# An Antibody Fv Against an RNA Polymerase Sigma Subunit

The starting design was a 223-residue antibody Fv with no reliably predicted seat on its target, an RNA polymerase sigma subunit or possibly one domain of it. Every structure and outcome below came from prediction, and nothing was measured.

Target sequence: MLNKIRKQKIGDKEYSFKMTNRTIRKIDEKYGNYGSVIYGLMEGQQFYTNALRLVSMCCVDKEKVLINKEENTYEEKIKEWDIEELENVITGQQYQEITNLAVELYIDYMGLNKNNEEETKNKEAKKEKN

Starting design: VH: QVQLQESGPGLVKPSETLSLTCTVSGFSAANYAVHWVRQAPGKGLEWLGVITVNGRTLYNTPFTSRLTISVDTSKNQFSLKLSSVTAADTAVYYCARVEDAAFAHWGQGTLVTVSS VL: EIVLTQSPDFQSVTPKEKVTITCRASQSIGSYLHWYQQKPDQSPKLLIKHASTLHSGIPSRFSGSGSGTDFTLTINSLEAEDAATYYCQQALFFLLTFGQGTKLEIK

Residues are numbered sequentially along each chain. Each step applied one or more swaps to the incumbent, the best design up to that point, and was judged against it.

## 1. Heavy-chain p.Val98Ile

With p.Val98Ile in CDR-H3, the design ranked higher and became the incumbent. A defined pose emerged, in which the isoleucine rested against target Tyr39 and Glu43. Isoleucine keeps valine's branched shape and adds one carbon, so the extra reach probably helped seat the loop on this target helix.

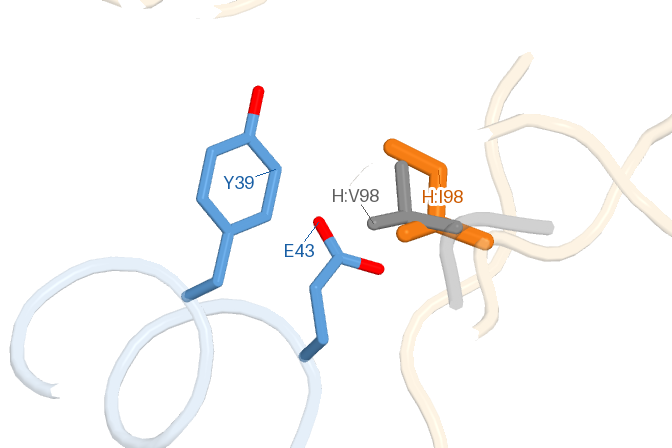
Heavy-chain p.Val98Ile beside target Tyr39 and Glu43, with the old side chain gray, the new one orange and target residues blue. The close-ups each come from a single predicted structure, whose polar contacts are dashed; the text follows the consensus of the predictions, so the two can differ.

## 2. Heavy-chain p.Tyr32Phe

The CDR-H1 swap p.Tyr32Phe left the ranking essentially unchanged and was not kept. Either ring only grazed target Glu43, suggesting that the hydroxyl contributed little.

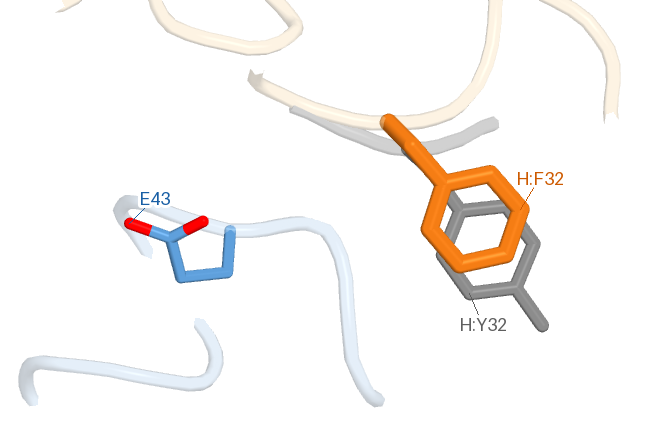
Heavy-chain p.Tyr32Phe with target Glu43.

## 3. Heavy-chain p.Thr52Lys and p.Leu58Phe

When p.Thr52Lys and p.Leu58Phe entered CDR-H2 together, predicted affinity fell sharply. Heavy-chain Thr52 had lain against target Met42, and heavy-chain Leu58 against target Leu112, whereas the variant could not be placed with confidence. A charged lysine may have been unwelcome beside methionine, or the phenyl ring too bulky, but neither swap was tested alone.

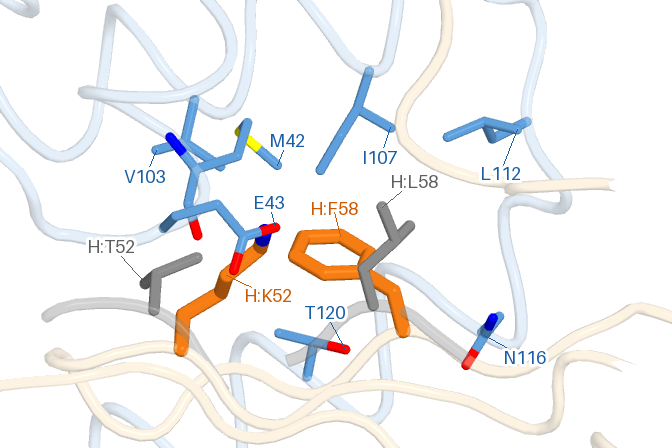
Heavy-chain p.Thr52Lys and p.Leu58Phe with target residues including Met42, Ile107 and Leu112.

## 4. Heavy-chain p.Val53Leu

The variant carrying p.Val53Leu in CDR-H2 underperformed in silico. Valine had sat against target Gly44, in a loop, and with leucine the pose became uncertain. Glycine lets a partner approach the backbone closely, and leucine's forked tip may have fitted that space poorly.

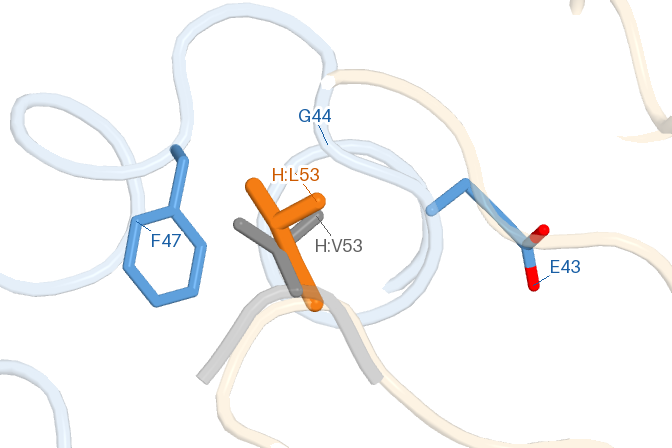
Heavy-chain p.Val53Leu with target Glu43, Gly44 and Phe47.

## 5. Heavy-chain p.Arg56Gly

After p.Arg56Gly, also in CDR-H2, the design ranked far lower. Arginine had stretched across target Val103, Glu104 and Ile107, forming a salt bridge with the glutamate. No dependable pose remained with glycine, which probably sacrificed both the packing and the charge pairing while loosening the loop.

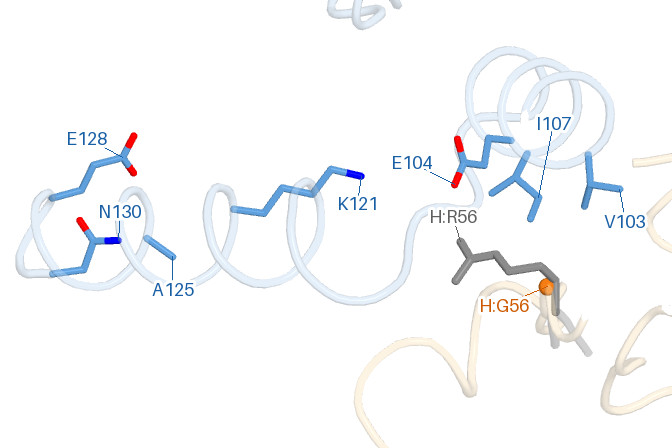
Heavy-chain p.Arg56Gly with target residues including Val103, Glu104 and Ile107.

## 6. Light-chain p.Leu92Ile

Exchanging isomers in CDR-L3 through p.Leu92Ile produced a near tie, and the incumbent stayed. Leucine had leaned on target Tyr34, while isoleucine merely brushed target Tyr39 and Tyr106. The Tyr34 contact therefore seemed dispensable.

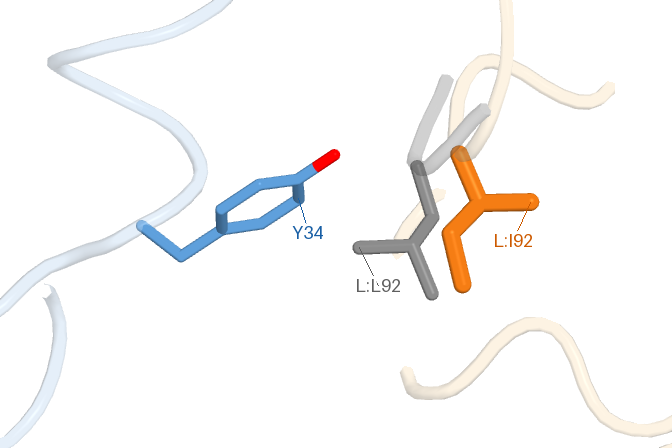
Light-chain p.Leu92Ile with target Tyr34.

## 7. Light-chain p.Tyr32His

The CDR-L1 swap p.Tyr32His lowered predicted affinity. Tyrosine had hydrogen-bonded to target Asn33 and covered target Gly35, but the histidine variant found no settled position. Histidine's shorter ring may have been unable to serve both contacts.

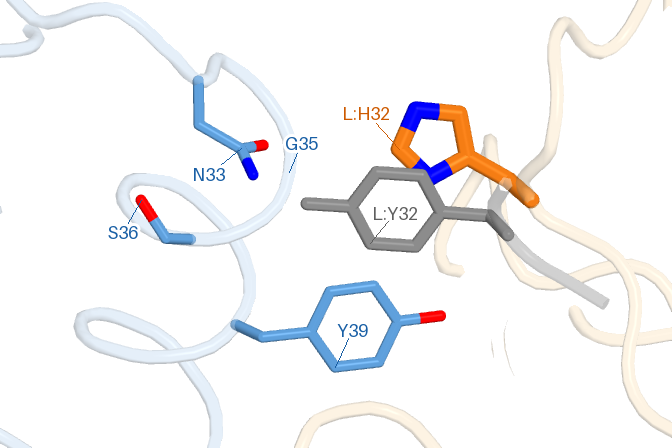
Light-chain p.Tyr32His with target Asn33, Gly35, Ser36 and Tyr39.

## 8. Light-chain p.Tyr32Arg and p.Leu95His

Combining p.Tyr32Arg in CDR-L1 with p.Leu95His in CDR-L3 gave a design that ranked lower. The incumbent's tyrosine had engaged target Asn33 and Gly35, and its leucine target Leu112; the variant's placement was unreliable. Arginine offered no ring to lay over the glycine, and histidine brought polarity to a hydrophobic contact. Either change could have been responsible.

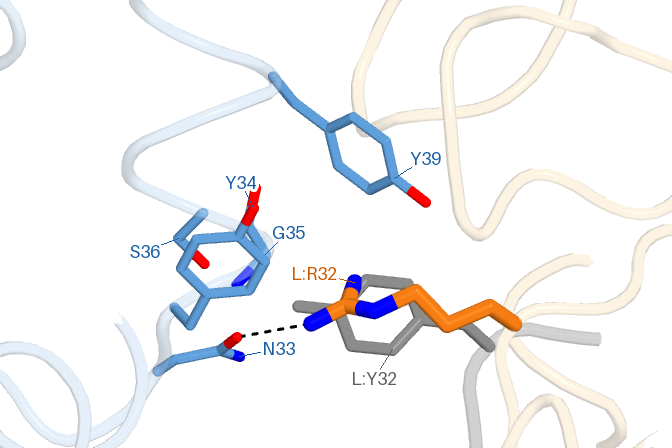
Light-chain p.Tyr32Arg with target residues including Asn33 and Gly35.

## 9. Heavy-chain p.Val53Met and p.Arg56Gln

The CDR-H2 pair p.Val53Met and p.Arg56Gln ranked about level with the incumbent and was not adopted. Methionine met target Phe47, where valine had touched Gly44. Glutamine gave up arginine's salt bridge to target Glu104 and its contact with Ile107, but kept Val103 and settled against Asn100, hydrogen-bonding to that residue's backbone.

Elsewhere, new hydrogen bonds joined the heavy-chain Thr57 backbone to target Asn113 and heavy-chain Thr64 to target Asn115, while light-chain Leu92 left target Tyr34. Gains apparently balanced losses, so the salt bridge was replaceable, at least in this combination.

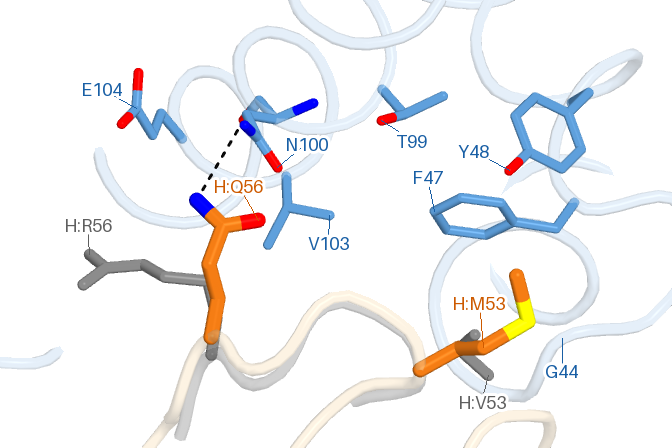
Heavy-chain p.Val53Met and p.Arg56Gln with target residues including Gly44, Phe47, Asn100, Val103 and Glu104.

## 10. Heavy-chain p.Asn54Thr

With p.Asn54Thr in CDR-H2, predicted affinity fell. Both residues touched target Phe47, but only asparagine hydrogen-bonded to target Asn100. Threonine's hydroxyl, closer to the backbone, probably lacked the amide's reach.

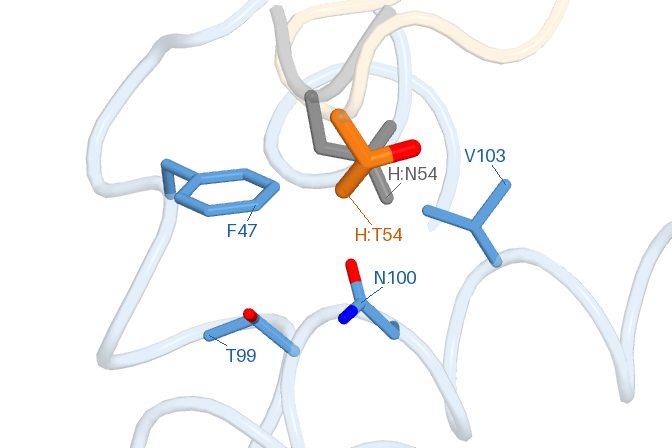
Heavy-chain p.Asn54Thr with target Phe47, Thr99, Asn100 and Val103.

## 11. Heavy-chain p.Ala101Met

The CDR-H3 variant p.Ala101Met outperformed the incumbent in silico and replaced it. Alanine had reached only target Tyr39, whereas methionine also lay along Gly35 and Ser36. Its flexible, nonpolar chain plausibly filled the space above these small helical residues.

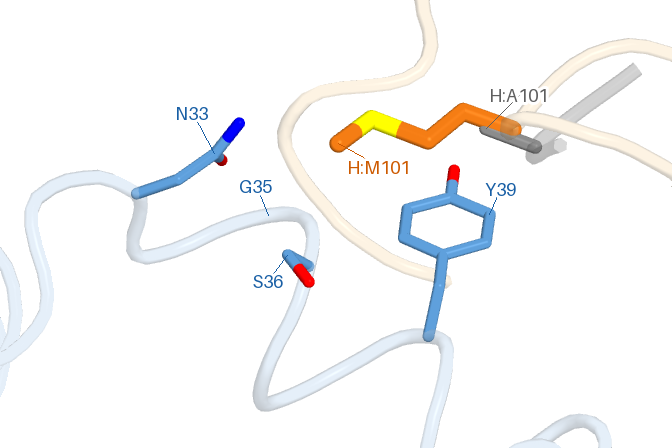
Heavy-chain p.Ala101Met with target Asn33, Gly35, Ser36 and Tyr39.

## 12. Heavy-chain p.Met101Tyr

At the same position, p.Met101Tyr ranked lower, so methionine stayed. Tyrosine still touched target Gly35, Ser36 and Tyr39, but heavy-chain His35 lost its packing against target Glu43, and heavy-chain Val53 lost the contact it had by then with target Phe47. The rigid ring may have preserved its own contacts by displacing neighboring parts of the interface.

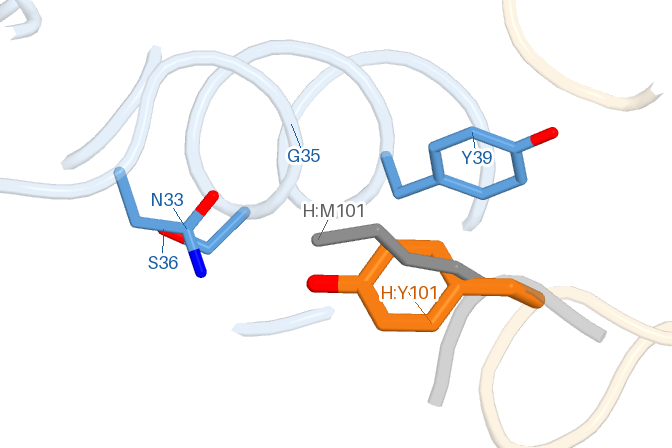
Heavy-chain p.Met101Tyr with target Asn33, Gly35, Ser36 and Tyr39.

## 13. Light-chain p.Phe94Tyr

On adding a hydroxyl to CDR-L3 through p.Phe94Tyr, predicted affinity rose, and the swap was carried forward. Phenylalanine had nestled among target Ile38, Tyr39, Met42, Glu43 and Tyr106, its backbone hydrogen-bonded to Tyr106. Tyrosine retained all of this and added a hydrogen bond to Glu43. Pairing a donor with that carboxylate evidently outweighed the loss of contact between heavy-chain Leu58 and target Met42.

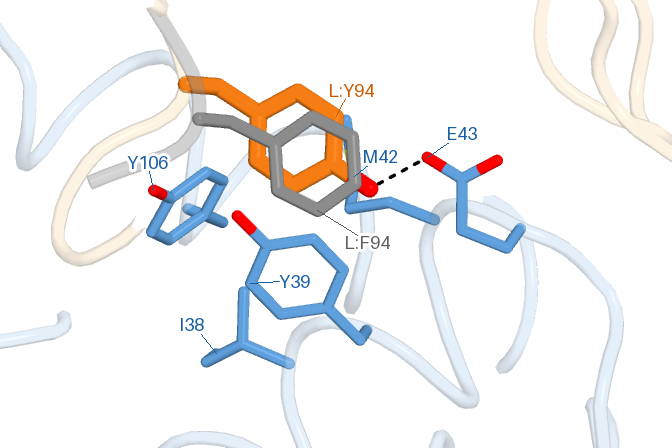
Light-chain p.Phe94Tyr with target Ile38, Tyr39, Met42, Glu43 and Tyr106.

## 14. Heavy-chain p.Tyr59Ile

The CDR-H2 swap p.Tyr59Ile made no appreciable difference to the ranking and was set aside. Tyrosine had only skimmed target Asn116 and Lys123, and isoleucine made no lasting contact, as might be expected at the rim of an interface.

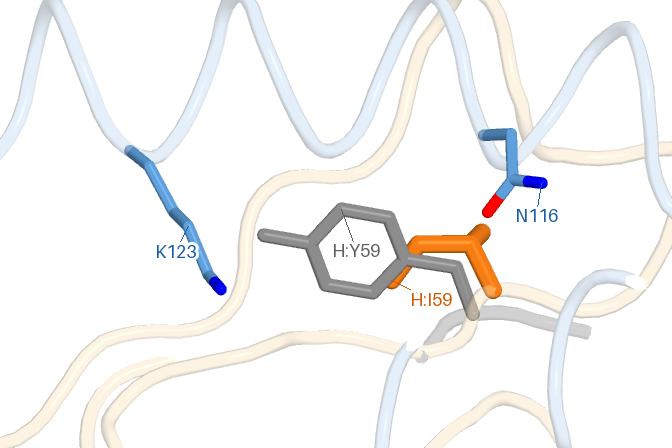
Heavy-chain p.Tyr59Ile with target Asn116 and Lys123.

## 15. Heavy-chain p.Val53Ala and light-chain p.Phe93Gln

Together, heavy-chain p.Val53Ala in CDR-H2 and light-chain p.Phe93Gln in CDR-L3 ranked higher, and both were kept. Valine had touched target Gly44 and Phe47; alanine retained Phe47 and formed a backbone-to-backbone hydrogen bond with target Met42. Glutamine rested on target Met110, as phenylalanine had.

Heavy-chain Tyr32 and Asn54 gained contacts with target Gly44 and Val103, respectively, while heavy-chain Met101 lost target Ser36. The smaller alanine may have let its loop draw closer, although this step could not separate the two swaps' effects.

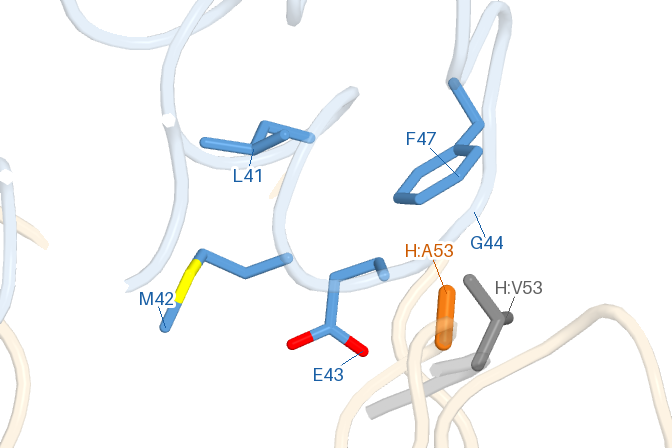
Heavy-chain p.Val53Ala with target residues including Met42, Gly44 and Phe47.

## The resulting design and the target's preferences

The design from step 15 was the best overall and ranked far higher than the start, with a confidently predicted interface. It carried heavy-chain p.Val53Ala, p.Val98Ile and p.Ala101Met, along with light-chain p.Phe93Gln and p.Phe94Tyr.

Final design: VH: QVQLQESGPGLVKPSETLSLTCTVSGFSAANYAVHWVRQAPGKGLEWLGVITANGRTLYNTPFTSRLTISVDTSKNQFSLKLSSVTAADTAVYYCARIEDMAFAHWGQGTLVTVSS VL: EIVLTQSPDFQSVTPKEKVTITCRASQSIGSYLHWYQQKPDQSPKLLIKHASTLHSGIPSRFSGSGSGTDFTLTINSLEAEDAATYYCQQALQYLLTFGQGTKLEIK

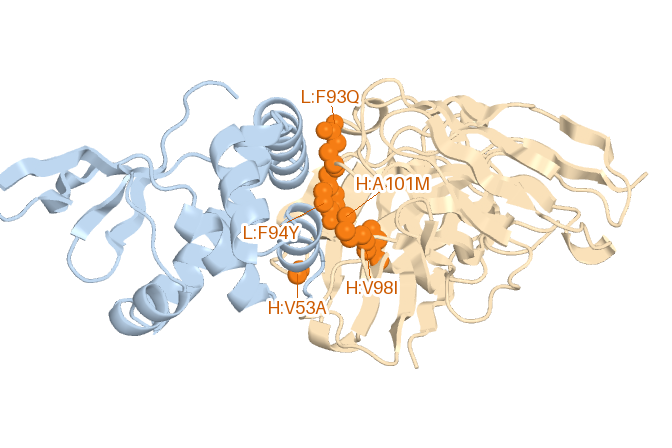
The whole final complex, with the target pale blue, the binder pale orange and side chains that differ from the start as orange spheres.

Along the target helix bearing Gly35, Tyr39, Met42 and Glu43, the predictions favored nonpolar packing from heavy-chain Ile98 and the flexible Met101. They also favored tyrosines at light-chain positions 32 and 94, which combined packing with hydrogen bonds to target Asn33 and Glu43, respectively.

Toward target Phe47 and the helix bearing Asn100 and Glu104, they favored asparagine at heavy-chain position 54 and a long polar side chain at 56, either arginine or, alongside heavy-chain Met53, glutamine. A small residue at heavy-chain position 53 looked useful, though it was tested only with light-chain Gln93.

The predictions disfavored leucine at heavy-chain position 53, threonine at 54, glycine at 56 and a bulky tyrosine at 101, as well as histidine at light-chain position 32. On the less specific evidence of paired swaps, they also argued against bringing charge, polarity or bulk to the residues facing target Met42 and Leu112: heavy-chain Thr52 and Leu58, and light-chain Leu95.